Researcher: The target is a bacterial thioredoxin-dependent peroxiredoxin: MTTLKAGDKAPDFSVLNQDGNTVSLSDFQGKKLVLFFYPKASTPGCTAEACNLRDNVLRFRESGYEILGASADSSKRQLNFKNKYELPYDLLADEDHSLLNAFQVWGS

The starting design is a 69-residue minibinder: EVEELIKEIEKLAEELRKVFGKDEKKAEEIFKKILRNMIKVAKKEGDIIFVIAISKDGKDPDIFLIRNN

This is the structural model for those sequences.
């Protein structure tokens, strides 16, 4: 469980996505963001929630939100996950755990 | 108003923790309710990041929001 609370300032991050391109918090200045952290790509529980987000992407985007998934999986695994379930949002490959640690969700 | 929506999201997150990894259908239904409430907050507030975290064993899903400065 994170020590971050409602109203806290978001920690900065800069992490590669599924294509090996850098994604940073600064890329979303002035936008709203959903961050979906999962322990491992393509596990059944994580897949169901990723697909729920996929089914609601247009509703979020219409409200000015973007969606990012993230786990400690490699860019290759994230790309496979994204393609298999047709996820229309980036999946961040946080192999060094910098993003997971910044949001204090790495602990299992 | 926004605070009430956040409280409802936190309540739903607690319910999700009880069923996640046990009852997939109910977990999916609760998650859909959480997403619906997040969209309502999104319509009212501009600088919010929603965080959805699934733990390694799926026992402590965590849902919270923070500010994007």
């Amino acid at each position: 469980m994170t020590t971050l609370k409602a109203g806290d300032k978001a920690p900065d991050f800069s992490v590669l996505n599924q294509d090996g391109n850098t994604v940073s918090l600064s890329d979303f200045q002035g936008k709203k963001l959903v961050l979906f952290f999962y322990p491992k790509a393509s596990t059944p529980g994580c897949t169901a929630e990723a697909c729920n987000l996929r089914d609601n992407v247009l509703r979020f985007r219409e409200s000015g939100y973007e969606i990012l998934g993230a786990s400690a999986d490699s860019s290759k695994r994230q790309l496979n996950f994204k393609n298999k379930y047709e996820l229309p949002y980036d999946l961040l490959a946080d192999e060094d755990h910098s993003l997971l640690n910044a949001f204090q969700v790495w602990g299992s | 108003e926004v605070e009430e929506l956040i409280k409802e999201i936190e309540k739903l997150a607690e319910e999700l923790r009880k069923v996640f990894g046990k009852d997939e259908k109910k977990a999916e239904e609760i998650f859909k309710k959480i997403l619906r409430n997040m969209i309502k907050v999104a319509k009212k507030e501009g600088d919010i990041i929603f965080v959805i975290a699934i733990s390694k064993d799926g026992k402590d899903p965590d849902i919270f929001l923070i500010r994007n400065n």

Where do they meet?

Modeller: The binder's first strand pairs with target Leu33 to Phe37. Its second helix lies against target Glu49, Asn52, Leu53 and Phe60, and its second strand follows the target's N-terminal loop. All structures and binding outcomes here are computed predictions, not measurements.

Researcher: Take that design as the reference, replaced whenever a variant beats it. Binder Val51, in the first strand, touches target Phe37 and Phe103. Characterise the outcome of Val51→Tyr.

Modeller: Predicted binding is impaired, and the binder cannot be placed reliably. Tyrosine may be too large for the space beside those rings.

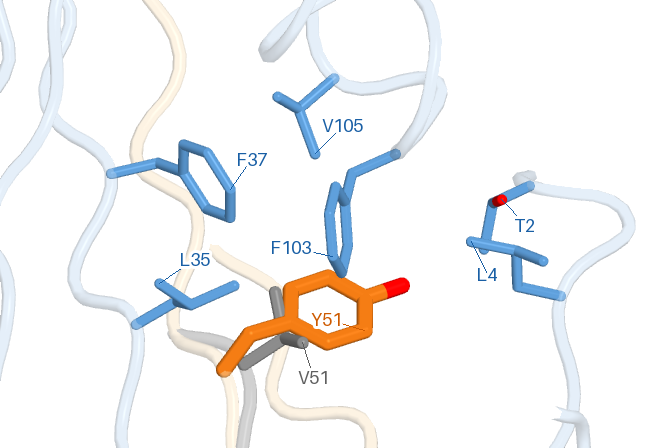
Val51→Tyr near target Phe37 and Phe103, with the old side chain gray, the new one orange and target residues blue. In every panel, a dashed line is a polar contact in that particular model; the text follows the consensus of the predictions, so the two can differ.

Researcher: Binder Asp60 sits in a loop without lasting target contact. What would you expect from Asp60→Ser?

Modeller: Probably stronger binding, so this becomes the reference. Serine also lacks a steady partner, but binder Lys56 gains contact with target Trp106, and binder Asp62 hydrogen-bonds to the target's Met1 backbone. The benefit may be indirect.

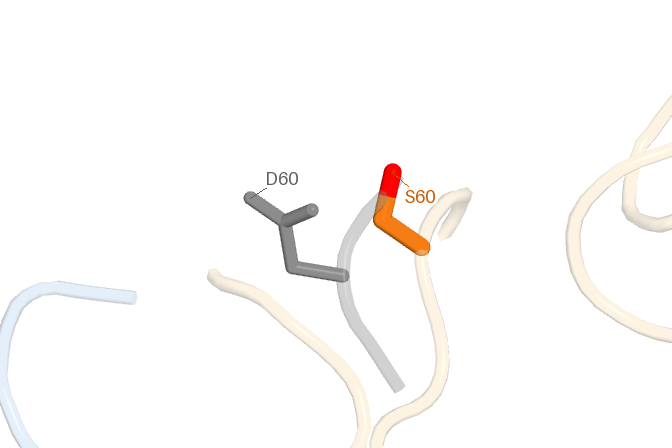
Asp60→Ser, with no target residue close enough to draw.

Researcher: Binder Ile48 has a backbone hydrogen bond to target Tyr65, while Val51 meets target Phe37 and Phe103, and Lys56 target Trp106. How does Ile48→Met + Val51→Thr + Lys56→Arg fare?

Modeller: It is predicted to fare worse. Met48 pairs with target Leu33, and Arg56 reaches target Pro39, Trp106 and Gly107, but Thr51 loses target Phe103. A hydroxyl in that hydrophobic patch could be costly, though no change is isolated.

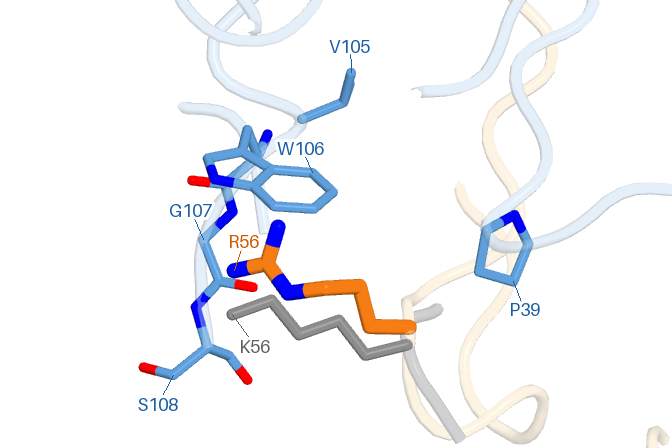
Lys56→Arg near target Pro39, Trp106 and Gly107.

Researcher: Binder Glu28, in the second helix, grazes target Asn52, and second-strand Asp62 bonds to target Met1. State how Glu28→Trp + Asp62→Asn alters the interaction.

Modeller: The modelled interaction is greatly diminished. No dependable arrangement emerges, so contacts cannot explain the loss.

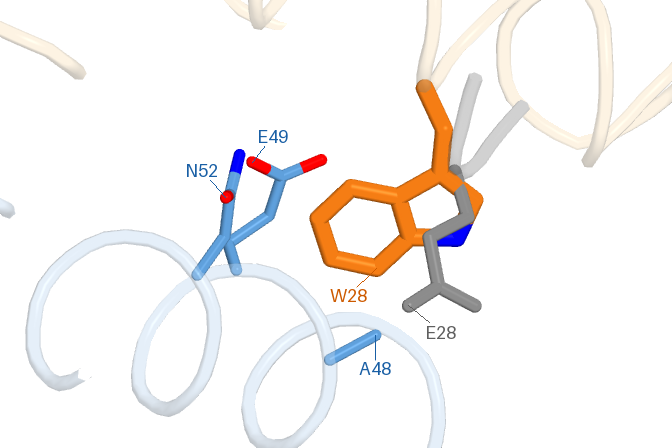
Glu28→Trp near target Ala48, Glu49 and Asn52.

Researcher: Binder Ile6, in the first helix, has no steady target partner; Ala42 touches target Tyr65, and Phe64 target Thr2 and Val105. Does the binder attach better after Ile6→Gln + Ala42→Met + Phe64→Glu?

Modeller: No, it is predicted to attach far less well, and its placement is uncertain. Crowding at position 42 or losing hydrophobic side chains elsewhere could be responsible.

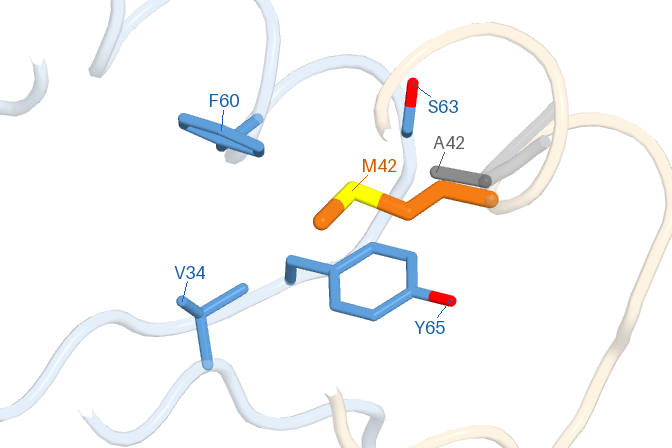
Ala42→Met near target Val34, Phe60, Ser63 and Tyr65.

Researcher: Binder Leu35, in the second helix, rests against target Asn52, Leu53 and Phe60, and Lys56 against target Trp106. Characterise Leu35→His + Lys56→Glu.

Modeller: Predicted binding improves, and both changes carry forward. His35 keeps those neighbours and adds hydrogen bonds to target Glu49 and Asn56, while Glu56 touches target Pro39. Histidine plausibly suits this partly polar surface, though this variant alone cannot assign credit.

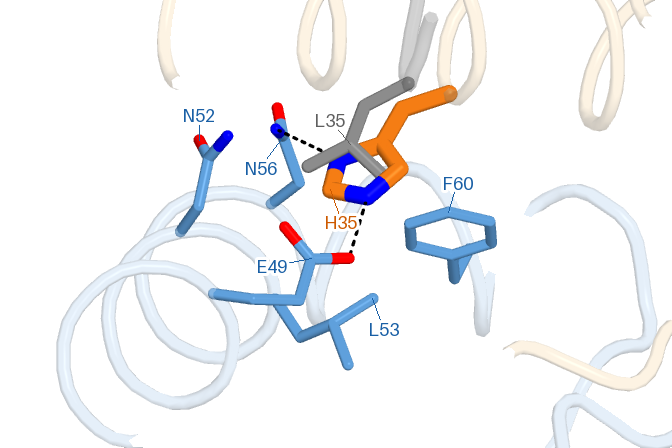
Leu35→His among target Glu49, Asn52, Leu53, Asn56 and Phe60.

Researcher: With binder Glu56 now beside target Pro39, what would you expect from the reversal, Glu56→Lys?

Modeller: Probably no difference, so Glu56 stays. Lysine returns to target Trp106, and binder Glu24 meets target Ala48. Since either charge serves here, His35 likely supplied the previous gain.

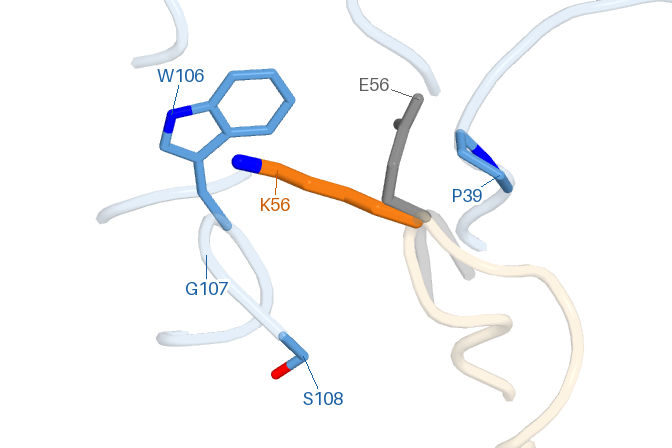
Glu56→Lys near target Pro39 and Trp106.

Researcher: Binder Glu28 only brushes target Asn52. How does Glu28→Asp fare against the reference?

Modeller: About equally in the prediction, so it is not kept. Asp28 hydrogen-bonds to target Asn52, but that bond may merely replace one with water.

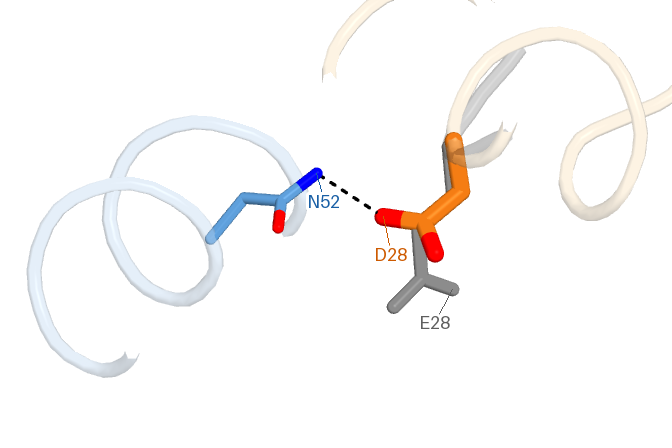
Glu28→Asp beside target Asn52.

Researcher: Binder Arg67, in the second strand, touches target Gly7 and pairs with the target backbone at Asp8 and Ala10. How does Arg67→Lys alter the interaction?

Modeller: The computed interaction is essentially unaltered, and arginine stays. Lysine retains these contacts except the Ala10 bond. Pairing through the backbone probably tolerates either long, positive side chain.

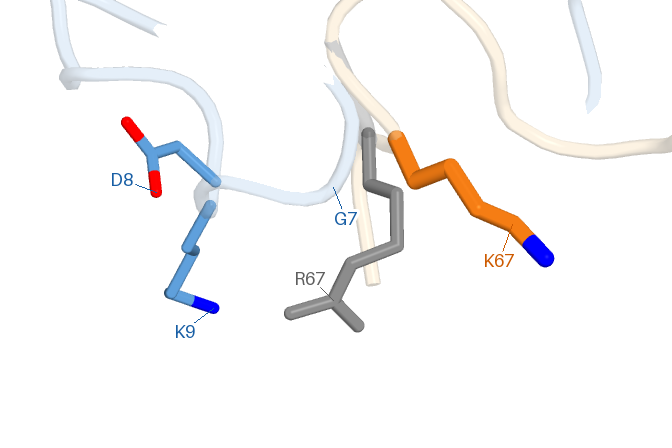
Arg67→Lys near target Gly7, Asp8 and Lys9.

Researcher: Binder Glu28 and loop residue Glu45 skim target Asn52 and Lys32, respectively. Does Glu28→Lys + Glu45→Ser attach better?

Modeller: No, predicted attachment is about as before, and the reference stands. Lys28 remains peripheral, Ser45 gains a backbone hydrogen bond to target Lys32, and the binder's own Lys32 loses target Asn52. Neither negative charge appears essential.

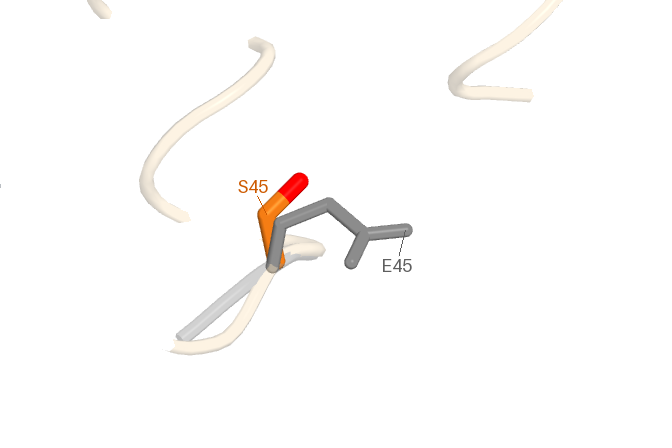
Glu45→Ser, with no target residue within drawing range.

Researcher: Binder Ile49, in the first strand, lies against target Leu33 and Leu35. Characterise Ile49→Glu.

Modeller: Predicted binding is severely impaired. The glutamate touches target Lys32 and Leu33 but loses Leu35, and some contacts from the binder's second helix disappear. Burying a charge beside leucines probably costs more than a nearby lysine can repay.

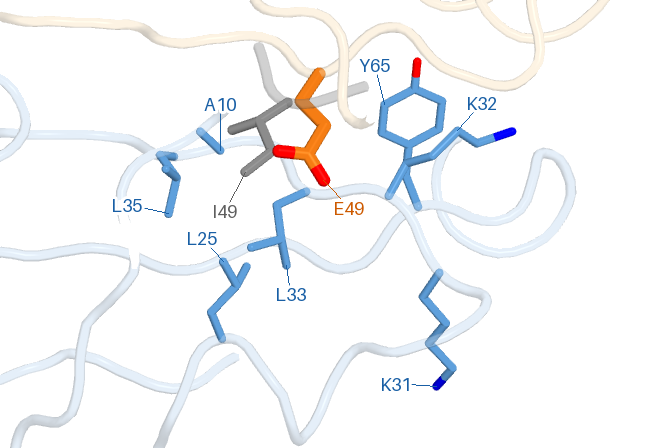
Ile49→Glu near target Lys32, Leu33 and Leu35.

Researcher: Binder loop residue Phe20 touches target Gly45, and Ala42, in the second helix, meets target Lys32, Ser63 and Tyr65. What should Phe20→Thr + Ala42→His do to binding?

Modeller: Probably weaken it. Thr20 has no persistent contact, and His42 only grazes target Lys32. Both variants enlarging Ala42 have suffered, suggesting limited room, but both carried other changes.

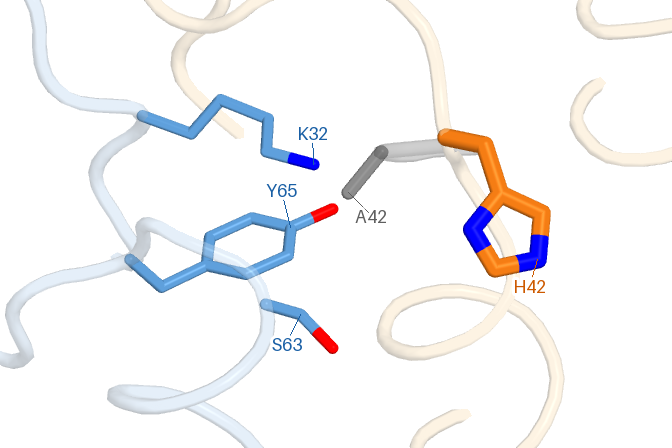
Ala42→His near target Lys32, Ser63 and Tyr65.

Researcher: Binder loop residue Gly46 brushes target Lys32; Ile48 touches target Lys32 and Tyr65 and pairs with Leu33; Glu56 meets target Pro39. How does Gly46→Gln + Ile48→Met + Glu56→Gln fare?

Modeller: It is predicted to fare about equally and is not adopted. Gln46 stays marginal, Met48 reproduces isoleucine's contacts, and Gln56 adds target Trp106. Apparent tolerance at 48 and 56 makes Val51→Thr the likeliest cause of that earlier combination's loss.

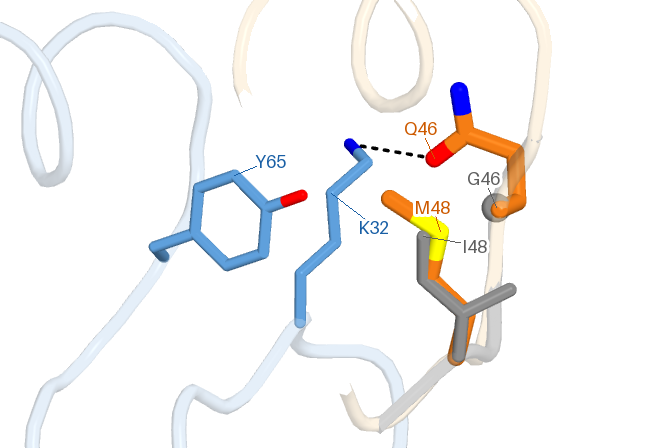
Ile48→Met and Gly46→Gln near target Lys32 and Tyr65.

Researcher: Binder His35 hydrogen-bonds to target Glu49 and Asn56. First-strand Phe50 pairs with target Leu33 and Leu35 and touches Tyr65. State the effect of His35→Phe + Phe50→Met.

Modeller: The predicted interaction is sharply diminished, with no trustworthy placement. Phenylalanine cannot make histidine's hydrogen bonds, but neither could the original leucine, so its bulk or the missing ring at 50 may also matter.

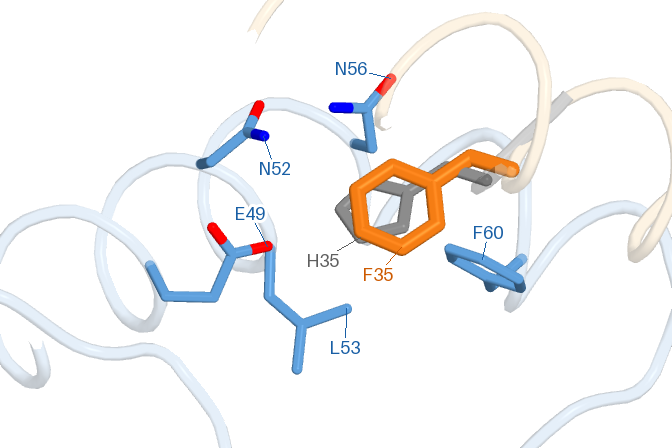
His35→Phe among target Glu49, Leu53, Asn56 and Phe60.

Researcher: Binder Phe50 touches target Tyr65, Ile54 further along the strand meets target Phe36, Pro39 and Cys46, and Glu56 shares that proline. Does Phe50→Thr + Ile54→Val + Glu56→Phe attach better?

Modeller: No, it is expected to attach much less well. Strand pairing survives, Val54 keeps its neighbours, and Phe56 adds target Trp106. Thr50 hydrogen-bonds to target Tyr65, which loses its packing against binder positions 48 and 50. That lost packing is a plausible cause, though not isolated.

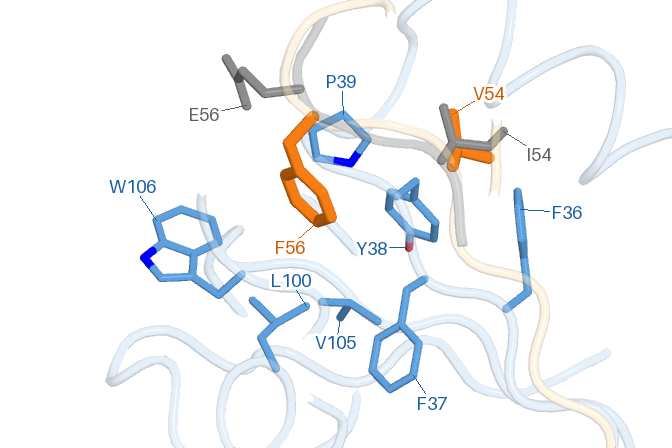
Ile54→Val and Glu56→Phe near target Phe36, Pro39 and Trp106.

Researcher: Binder Ile48 rests on target Lys32 and Tyr65, and Ile52, in the same strand, on target Val34 and Phe36. Characterise Ile48→Val + Ile52→His.

Modeller: Modelled binding is greatly impaired, despite intact backbone pairing. Val48 loses target Tyr65, while His52 trades its hydrophobic partners for a hydrogen bond to target Glu49. The polar bond seems a poor substitute for nonpolar packing, though either change could contribute.

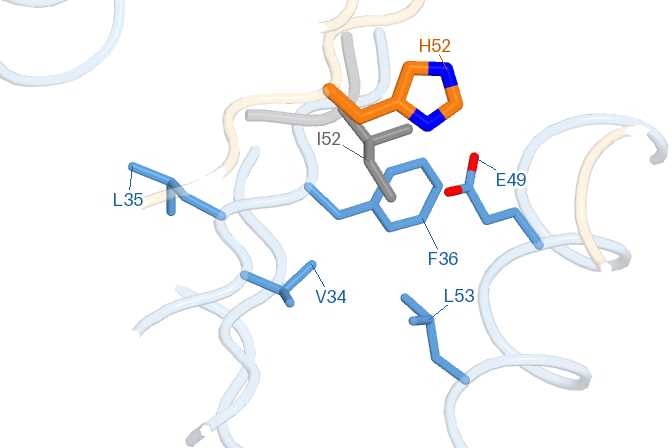
Ile52→His near target Val34, Phe36 and Glu49.

Researcher: In the binder's loops, Asp47 has no regular target partner, Glu56 touches target Pro39, and Asn69 skims target Lys9. What would you expect from Asp47→Asn + Glu56→Lys + Asn69→Asp?

Modeller: Probably stronger binding, and this becomes the reference. Lys56 meets target Trp106, to which binder Ile54 gains a backbone hydrogen bond. Positions 47 and 69 gain no contacts. Glu56→Lys alone was neutral, so the other changes or the combination presumably matter, perhaps through charge distribution.

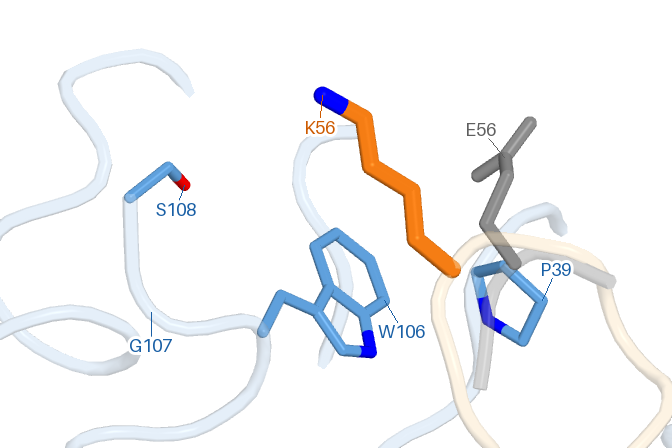
Glu56→Lys beside target Pro39, Trp106 and Gly107.

Researcher: Binder Ile54 now nestles among target Phe36, Tyr38, Pro39 and Cys46, and Asn68, in the tail, touches target Leu25. How does Ile54→Trp + Asn68→Met fare?

Modeller: Worse, by prediction. Trp54 keeps its strand pairing but leaves that pocket for target Gly45 and Glu49, losing the bond to target Trp106. Met68 moves to target Phe28, Lys32 and Leu33. Tryptophan may be too big, though methionine's share is unknown.

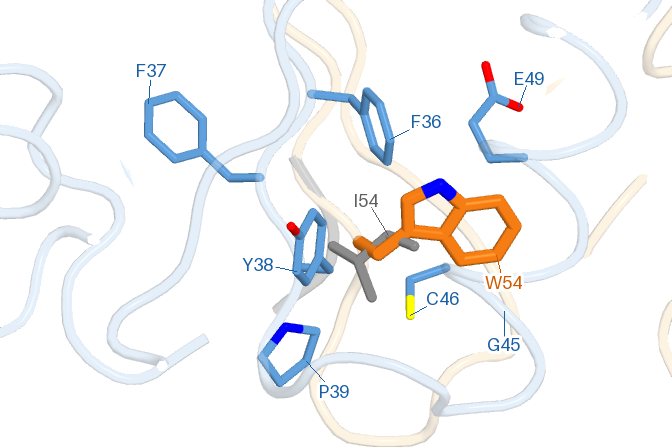
Ile54→Trp near target Phe36, Pro39, Gly45 and Glu49.

Researcher: Binder Glu1 has no lasting target contact, and second-strand Leu65 pairs with the backbone of target Gly7. State how Glu1→Asp + Leu65→Met alters the interaction.

Modeller: The predicted interaction is enhanced, and both changes are kept. Asp1 still lacks a partner, Met65 makes the same backbone bond, and binder Phe64 loses target Leu4. These contacts do not explain the gain.

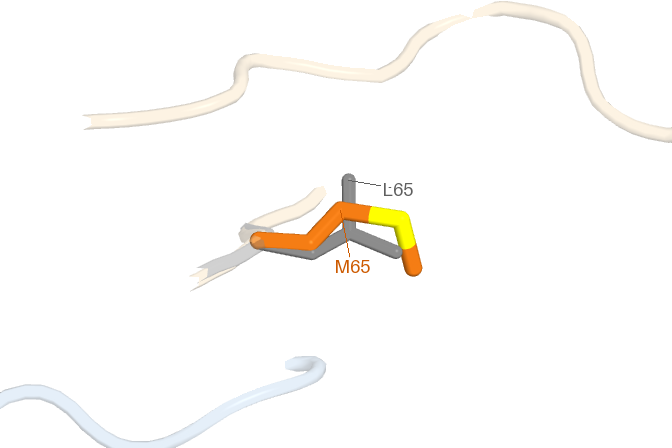
Leu65→Met, with no target residue near enough to show.

Researcher: Which design is best overall?

Modeller: That latest variant, predicted to bind far better than the start, with a confidently modelled interface. It carries Glu1→Asp + Leu35→His + Asp47→Asn + Asp60→Ser + Leu65→Met + Asn69→Asp, with position 56 back at lysine: DVEELIKEIEKLAEELRKVFGKDEKKAEEIFKKIHRNMIKVAKKEGNIIFVIAISKDGKSPDIFMIRND

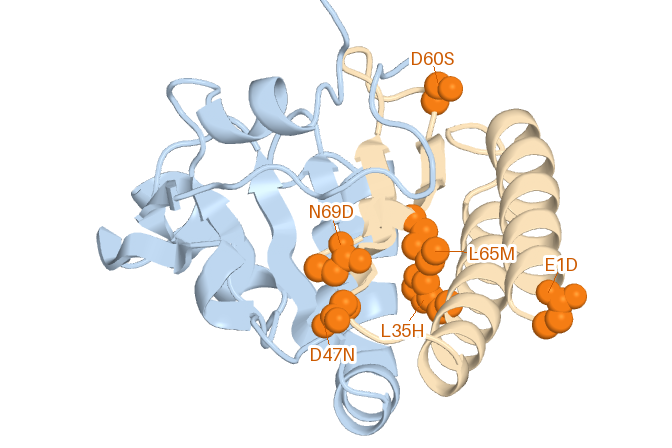
The final complex, with the target pale blue, the binder pale orange and side chains differing from the start as orange spheres.

Researcher: What does this target want from a binder?

Modeller: The predictions favor a hydrophobic strand paired with target Leu33 to Phe37. The clearest cases are binder Ile49 against target Leu33 and binder Val51 against target Phe37 and Phe103. Combined changes also suggest keeping an aromatic ring at binder position 50 and medium-sized aliphatic side chains at 52 and 54.

On the binder's helix, they favor histidine at 35, which both packs and hydrogen-bonds to target Glu49, and probably a small residue at 42. The second strand holds target Gly7, Asp8 and Ala10 largely through backbone bonds. Binder position 56 accepts either charge, and peripheral changes can help for reasons that remain unclear.

They disfavor charge at binder position 49 and tyrosine at 51, and, less certainly, bulk at 35, 42 or 54 and polar side chains at 50 to 52. Along the first strand, an added hydrogen bond does not appear to repay lost hydrophobic packing.